User: What is the target, and where does the binder sit?

Reply: The target is a capsid protein from Lactococcus, possibly just one domain of it. The site spans several strands and their adjoining loops, with exposed hydrophobic side chains, accessible backbone and an acidic patch.

User: Here is the target sequence: MANDFLECLTTSINDIPGLKMKAVMNYPDETESLGVYALPGGRISGGDMLGRVKMTLNFEIAIHTKSIEIANNTMWEISKVLGDLSLDIPSQNGSYEFESLEPEAPSLNERDEKGWYLFILDLTATIITNKGEIANG

The starting design is a 66-residue minibinder: SFEDLDEALFEYNKEVFLANLRRILKFQTSKSPYEAAERLFDKSGEYYTEEEKEEILDYAIEKLKQ

Structure prediction before any mutation:
Amino acid sequence: MANDFLECLTTSINDIPGLKMKAVMNYPDETESLGVYALPGGRISGGDMLGRVKMTLNFEIAIHTKSIEIANNTMWEISKVLGDLSLDIPSQNGSYEFESLEPEAPSLNERDEKGWYLFILDLTATIITNKGEIANG
Amino acid sequence: SFEDLDEALFEYNKEVFLANLRRILKFQTSKSPYEAAERLFDKSGEYYTEEEKEEILDYAIEKLKQ
Repeated sequence: MANDFLECLTTSINDIPGLKMKAVMNYPDETESLGVYALPGGRISGGDMLGRVKMTLNFEIAIHTKSIEIANNTMWEISKVLGDLSLDIPSQNGSYEFESLEPEAPSLNERDEKGWYLFILDLTATIITNKGEIANG
Repeated sequence: SFEDLDEALFEYNKEVFLANLRRILKFQTSKSPYEAAERLFDKSGEYYTEEEKEEILDYAIEKLKQ
């Protein structure tokens, strides 16, 4: 059974009221877009006597836009919602239990020669899984 | 066993690394594959041995040739 955390994270982002742009489970494209994807560096950060495994996984949200206002407003709102202590991102297929998500502050990653901004928001997720169930990127 | 899980996680991280490398190179056409890989390791490499980094990089570079 495939770990569905990235799908559930993406859905949670798209449930944010007033979000002006739908997040897709991919890197942003050459148009105005908002993407969510895994980063490397996932690791086992704990385990229990019942074979449950605590995993720490890295993700990134990126927005591609010509408007620094849209980038800033969108990414700070996402960061606010995802940083709430009451946040819950439950699995839809039972492949993990959600423990926590730690967003970093949004930042400008790049501005290309055509005037497009790429803002990023890095996330560290802690989930509890059964052995052998790894999140898809 | 933990060794089996650790191997599965390493395979996951290899594929995620490759996917990110492809995305960076598609978006930032002036970067070499080695420059892009260096950036990814700067963000995420603290949890790998040097041998693991070399394996990840070799895998990714070979896949980019295909």

How are swaps in the binder judged?

Reply: Each mutant is compared with the running best, initially the starting design. All structures and effects come from computational prediction, and none is confirmed by experiment.

User: What does D to Q at position 6 do?

Reply: Predicted affinity rises, making this the running best. Both side chains only graze target I44 from the first helix, so the contacts do not explain the gain.

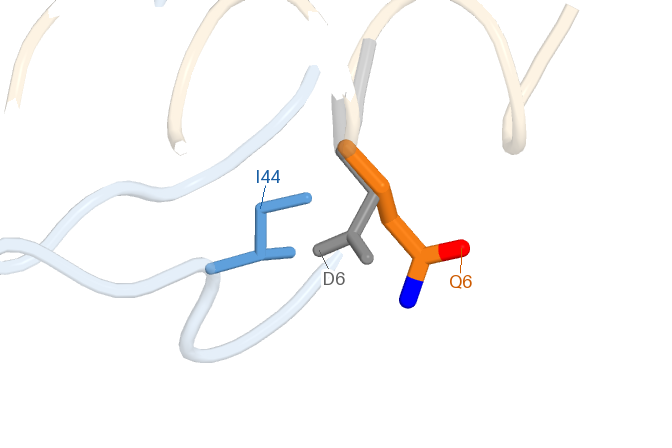
D to Q at position 6 beside target I44, with the old side chain gray, the new one orange and target residues blue. Dashes in these pictures mark polar contacts in a single prediction; the description keeps to bonds found in a majority of the models.

User: What about N to D at position 13, R to G at 23, F to L at 27 and Y to N at 48?

Reply: Predicted affinity rises sharply, and all four carry forward. Binder F27 rests against target H64, whereas L27 also reaches Y27, P28, D29, E30 and L118. Binder D13 keeps the hydrogen bonds to the target's G41 and G42 backbone and adds packing on P40. Binder G23 gives up arginine's packing on target Y27 and Y37, and binder N48 loses its hold on target G41. Removing bulk may let the first helix settle closer, though no swap is isolated.

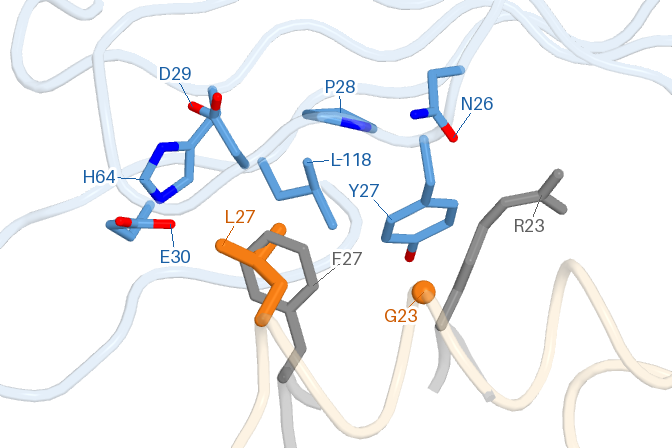
F to L at position 27 and R to G at 23, with target Y27 through E30, H64 and L118.

User: And D to E at position 13, F to W at 17, R to H at 39 and S to I at 44?

Reply: The set is predicted to be very harmful. Binder E13, W17 and I44 all still touch target P40, but binder H39 lacks arginine's salt bridge to target E60. Losing that charge pair may contribute.

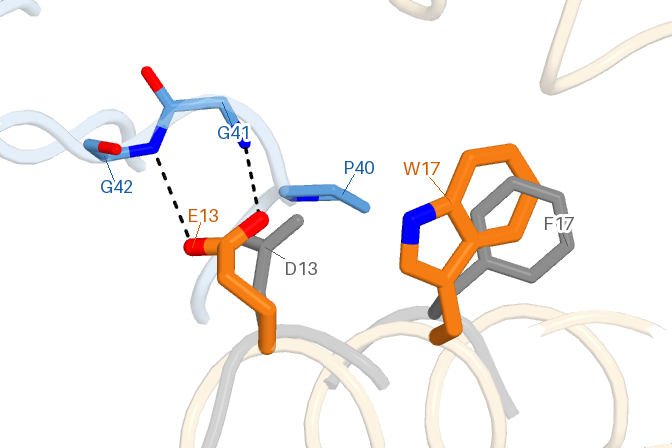
D to E at position 13 and F to W at 17, with target P40, G41 and G42.

User: How about Y to Q at position 12, V to I at 16, S to A at 44 and Y to S at 47?

Reply: This combination is predicted to be helpful and becomes the running best. Binder I16 covers target A38, L39 and P40 as valine does, while binder Q12 and A44 make little contact. Binder S47 trades tyrosine's hydrogen bond to target R43 for bonds to the G41 and G42 backbone. A small hydroxyl side chain plausibly suits this glycine loop, but the credit is shared.

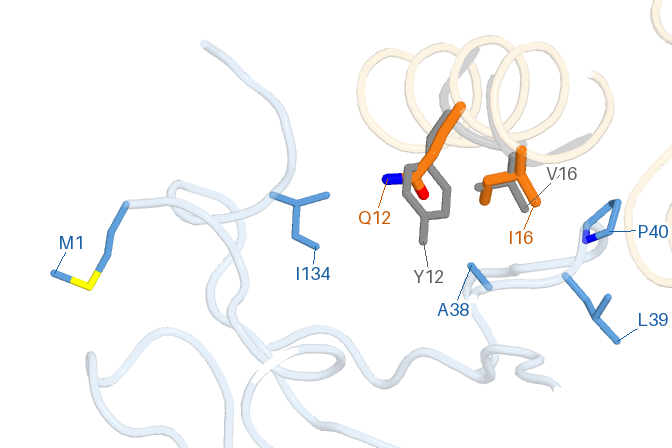
V to I at position 16 and Y to Q at 12, with target A38, L39, P40 and I134.

User: What comes of F to Y at position 2, D to G at 13, S to V at 30 and R to L at 39?

Reply: Predicted affinity falls steeply, and the binder has no reliable placement. Glycine cannot reproduce binder D13's side-chain bonding, nor leucine binder R39's salt bridges to target E60 and D122, but the cause remains uncertain.

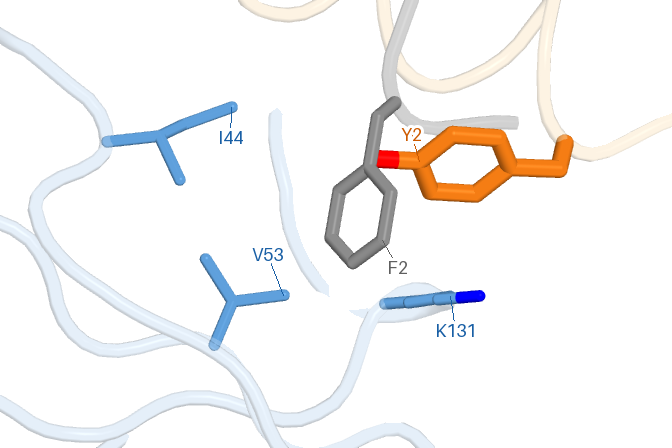
F to Y at position 2, overlaid on the earlier pose near target I44, V53 and K131.

User: And F to N at position 2 alone?

Reply: It is predicted to be very harmful. Binder F2 packs against target I44, which the small, polar asparagine only brushes. This end of the helix seems to need hydrophobic cover.

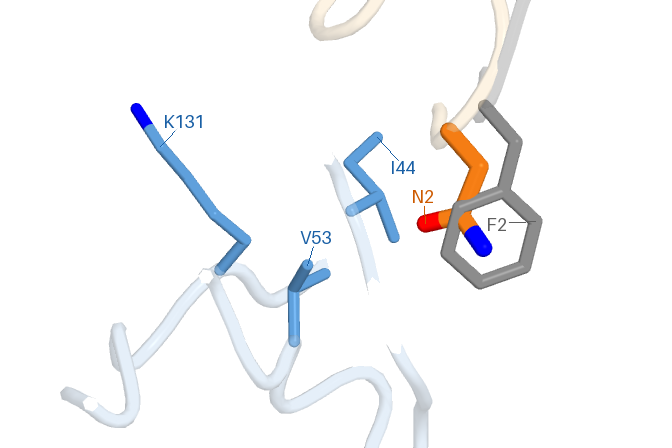
F to N at position 2, with target I44, V53 and K131.

User: What does F to Y at position 17 do?

Reply: Predicted affinity falls a long way. Either ring lies on target P40, so that contact does not explain it. The hydroxyl may disturb the fit, since binder R39 and E46 lose salt bridges to target D122 and R43, respectively.

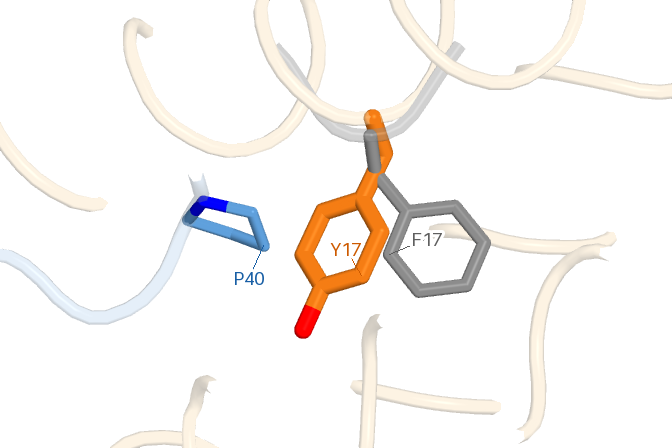
F to Y at position 17, with target P40.

User: How does F to M at position 2 fare?

Reply: It is predicted to be harmful, though less so than asparagine. Methionine is hydrophobic but hardly reaches target I44, suggesting that the ring's shape matters too.

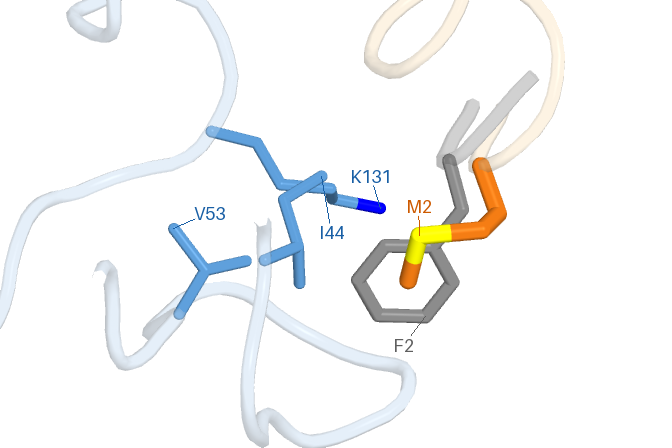
F to M at position 2, with target I44, V53 and K131.

User: What about D to N at position 13, I to V at 16, E to A at 46 and S to R at 47?

Reply: Predicted affinity falls substantially. Binder V16 keeps its contacts, but binder A46 loses the salt bridge to target R43 and the hydrogen bond to N58. Binder R47 picks up target N58, yet neither it nor binder N13 bonds to the target's G41 backbone. The weakened polar network is a plausible cause.

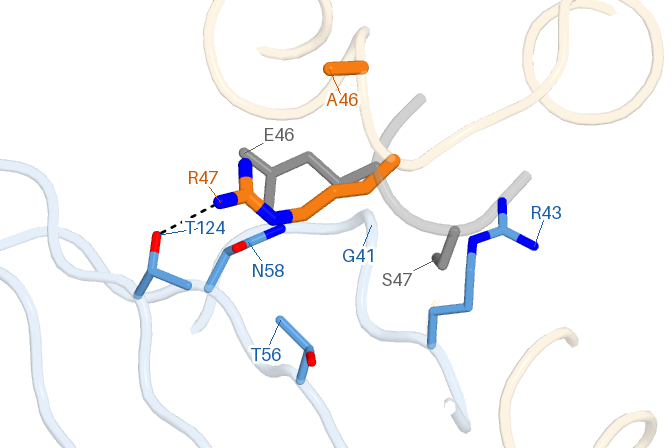
S to R at position 47 and E to A at 46, with the old binder overlaid on the new pose near target G41, R43 and N58.

User: And Q to S at position 28?

Reply: This swap is predicted to be strongly harmful. From its loop, binder Q28 hydrogen-bonds to target N109 and lies against E110. Serine bonds to target E110 instead, so glutamine's longer reach probably matters.

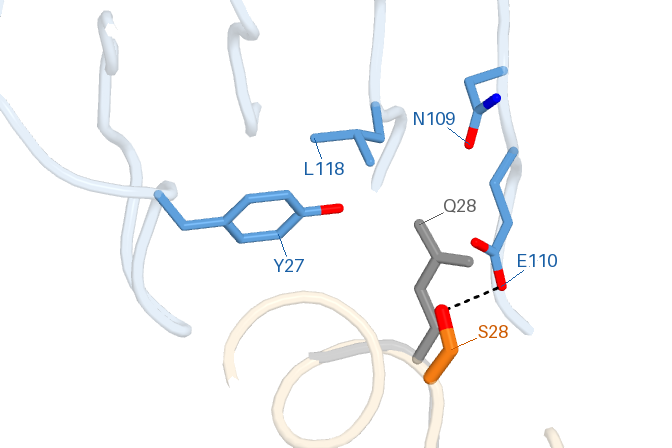
Q to S at position 28, with target N109, E110 and L118.

User: What follows from F to A at position 2, L to E at 9, N to S at 20 and G to F at 23?

Reply: Predicted affinity falls heavily. Binder A2 leaves target I44, and binder E9 replaces leucine's packing on target G42 through I44 and M55 with a backbone hydrogen bond. Binder S20 loses target Y37 and A38. Binder F23 gains packing around target Y27 but may crowd out binder I24 and L27, which lose it.

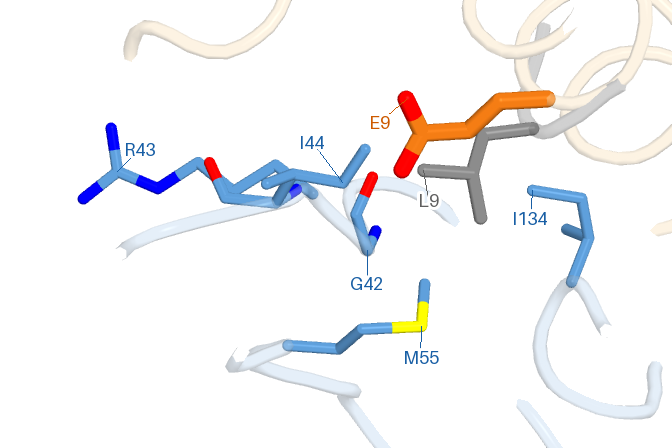
L to E at position 9, with target G42, R43, I44 and M55.

User: How about I to Y at position 16, G to S at 23, K to H at 31 and A to L at 44?

Reply: Together they are predicted to be very harmful. Binder Y16 loses target P40, binder L44 and S23 press on target P40 and Y27, respectively, and binder H31 stays peripheral. The pose shifts, perhaps from added bulk, and binder L27 leaves target H64 and L118.

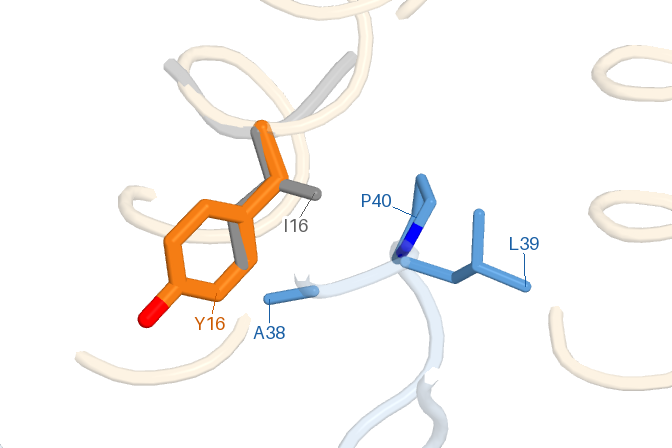
I to Y at position 16, with target A38, L39 and P40.

User: And F to Y at position 2, N to V at 20, K to F at 26 and L to M at 27?

Reply: Predicted affinity falls sharply, with no trustworthy pose to inspect. Valine cannot make binder N20's side-chain hydrogen bond to the target's A38 backbone, but any of these swaps could be responsible.

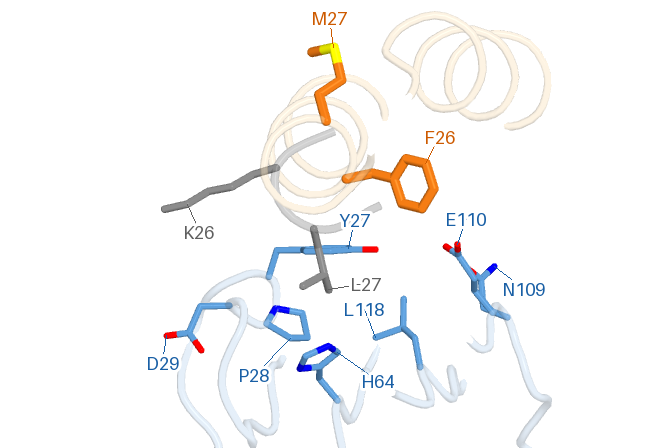
L to M at position 27 and K to F at 26, overlaid on the earlier pose near target Y27, P28, H64 and L118.

User: What about A to M at position 8, L to I at 27, Q to R at 28 and E to I at 46?

Reply: The mutant is predicted to be very harmful. Binder R28 gains salt bridges to target E110 and D112, while binder M8 adds little. However, binder I27 misses target L118, binder I46 loses target R43 and N58, and binder R39 leaves target E60 and D122. The new charge pairs apparently cannot compensate.

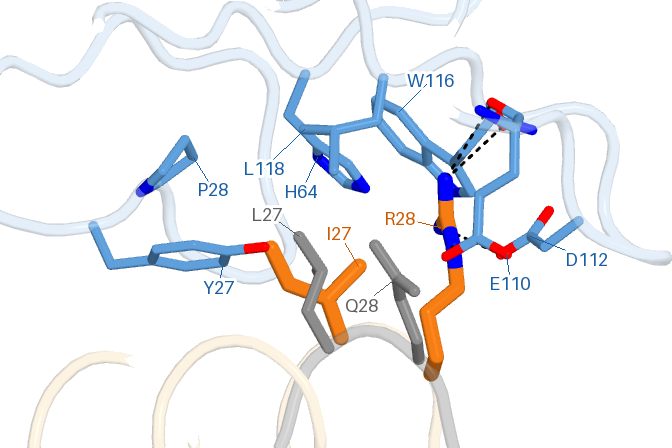
L to I at position 27 and Q to R at 28, with target Y27, H64, E110, D112 and L118.

User: How do A to M at position 8, I to V at 16, K to E at 43 and S to D at 47 fare?

Reply: Predicted affinity falls markedly. Binder E43 puts a negative charge beside target E60 and D122, which probably repel it. Binder D47 loses the bonds to the target's glycine loop, binder V16 slips off target P40, and binder M8 makes no lasting contact.

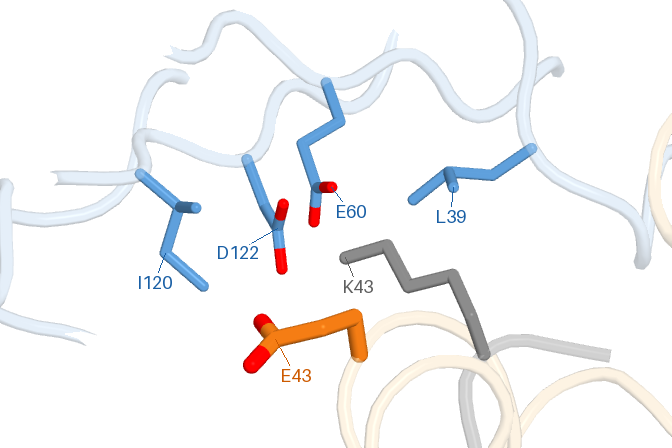
K to E at position 43, with the old binder overlaid on the new pose near target E60, I120 and D122.

User: And L to M at position 9, D to N at 13, G to S at 23 and L to I at 27?

Reply: These conservative swaps are predicted to be very harmful, and no dependable pose emerges. Binder L9 and L27 pack broadly in the running best, so their shapes may matter, but there are no new contacts to confirm this.

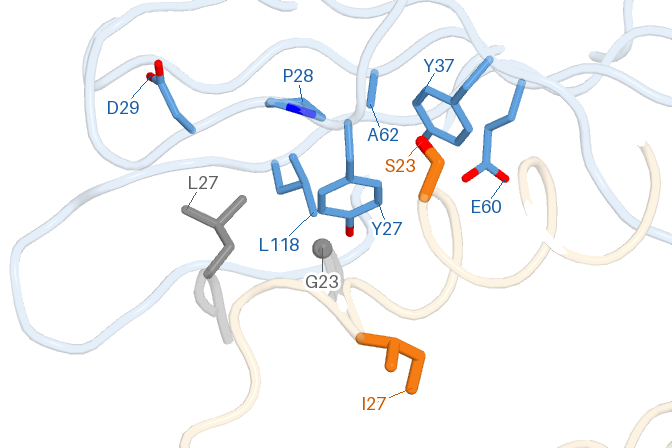
L to I at position 27 and G to S at 23, overlaid on the earlier pose near target Y27, Y37 and L118.

User: What about F to Q at position 17, Q to E at 28, R to K at 39 and S to Q at 47?

Reply: Predicted affinity falls far. Binder Q17 only skims target P40, and binder E28 faces the like charge of target E110. Binder K39 turns from target E60 and D122 toward N109 and E110, while binder Q47 loses the glycine-loop bonds. Each could contribute.

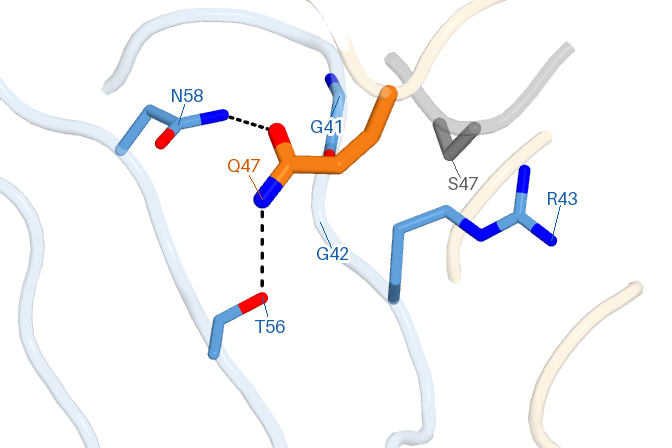
S to Q at position 47, with target G41, G42, R43 and N58.

User: What does L to I at position 40 do?

Reply: It is predicted to be strongly harmful. Isoleucine packs on target P40, which leucine only grazes, but binder R39 loses target D122 and binder K43 loses target N58. Branching near the backbone may nudge the second helix out of place.

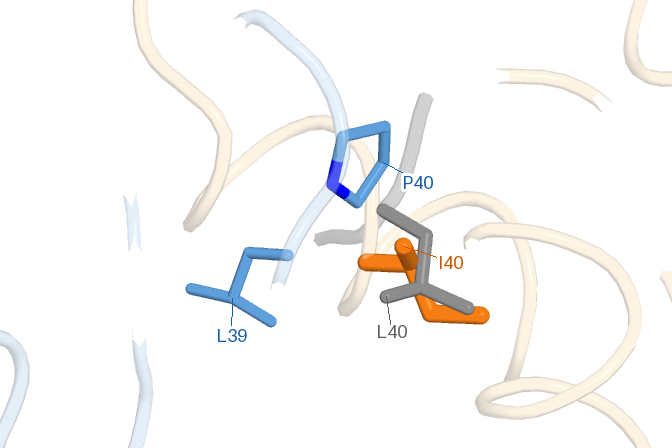
L to I at position 40, with target L39 and P40.

User: Which design is best overall?

Reply: The fourth mutant, with a confident modelled interface and predicted affinity far above the start: SFEDLQEALFEQDKEIFLANLRGILKLQTSKSPYEAAERLFDKAGESNTEEEKEEILDYAIEKLKQ

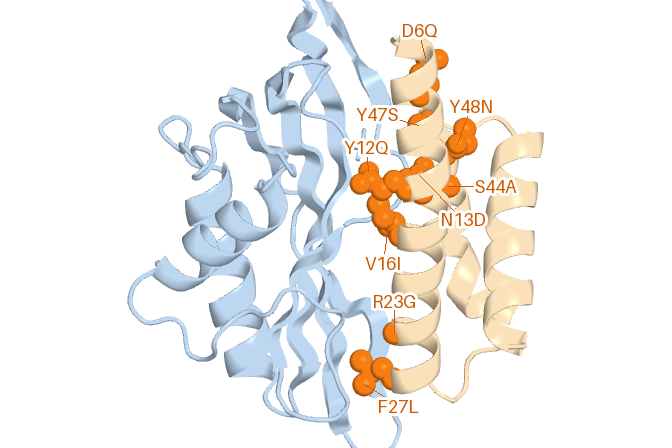
The final complex, with the target pale blue, the binder pale orange and side chains that differ from the start as orange spheres.

User: What does this target want from a binder?

Reply: The predictions favor a hydrophobic stripe along the first helix: binder F2, L5 and L9 around target I44, binder I16 and F17 on target P40, and binder L27 among target Y27, H64 and L118, with little bulk at binder position 23.

They also favor polar side chains of the appropriate length: binder D13 and S47 at the target's glycine loop, binder N20 at the target's A38 backbone, and binder Q28 at target N109. Charges pair binder R39 with target E60 and D122, and binder E46 with target R43.

Single swaps argue against asparagine or methionine at binder position 2, tyrosine at 17, serine at 28 and isoleucine at 40. Less certainly, because the evidence comes from grouped swaps, the predictions disfavor acids at 9, 28 and 43, and large side chains at 23, 44 and 47.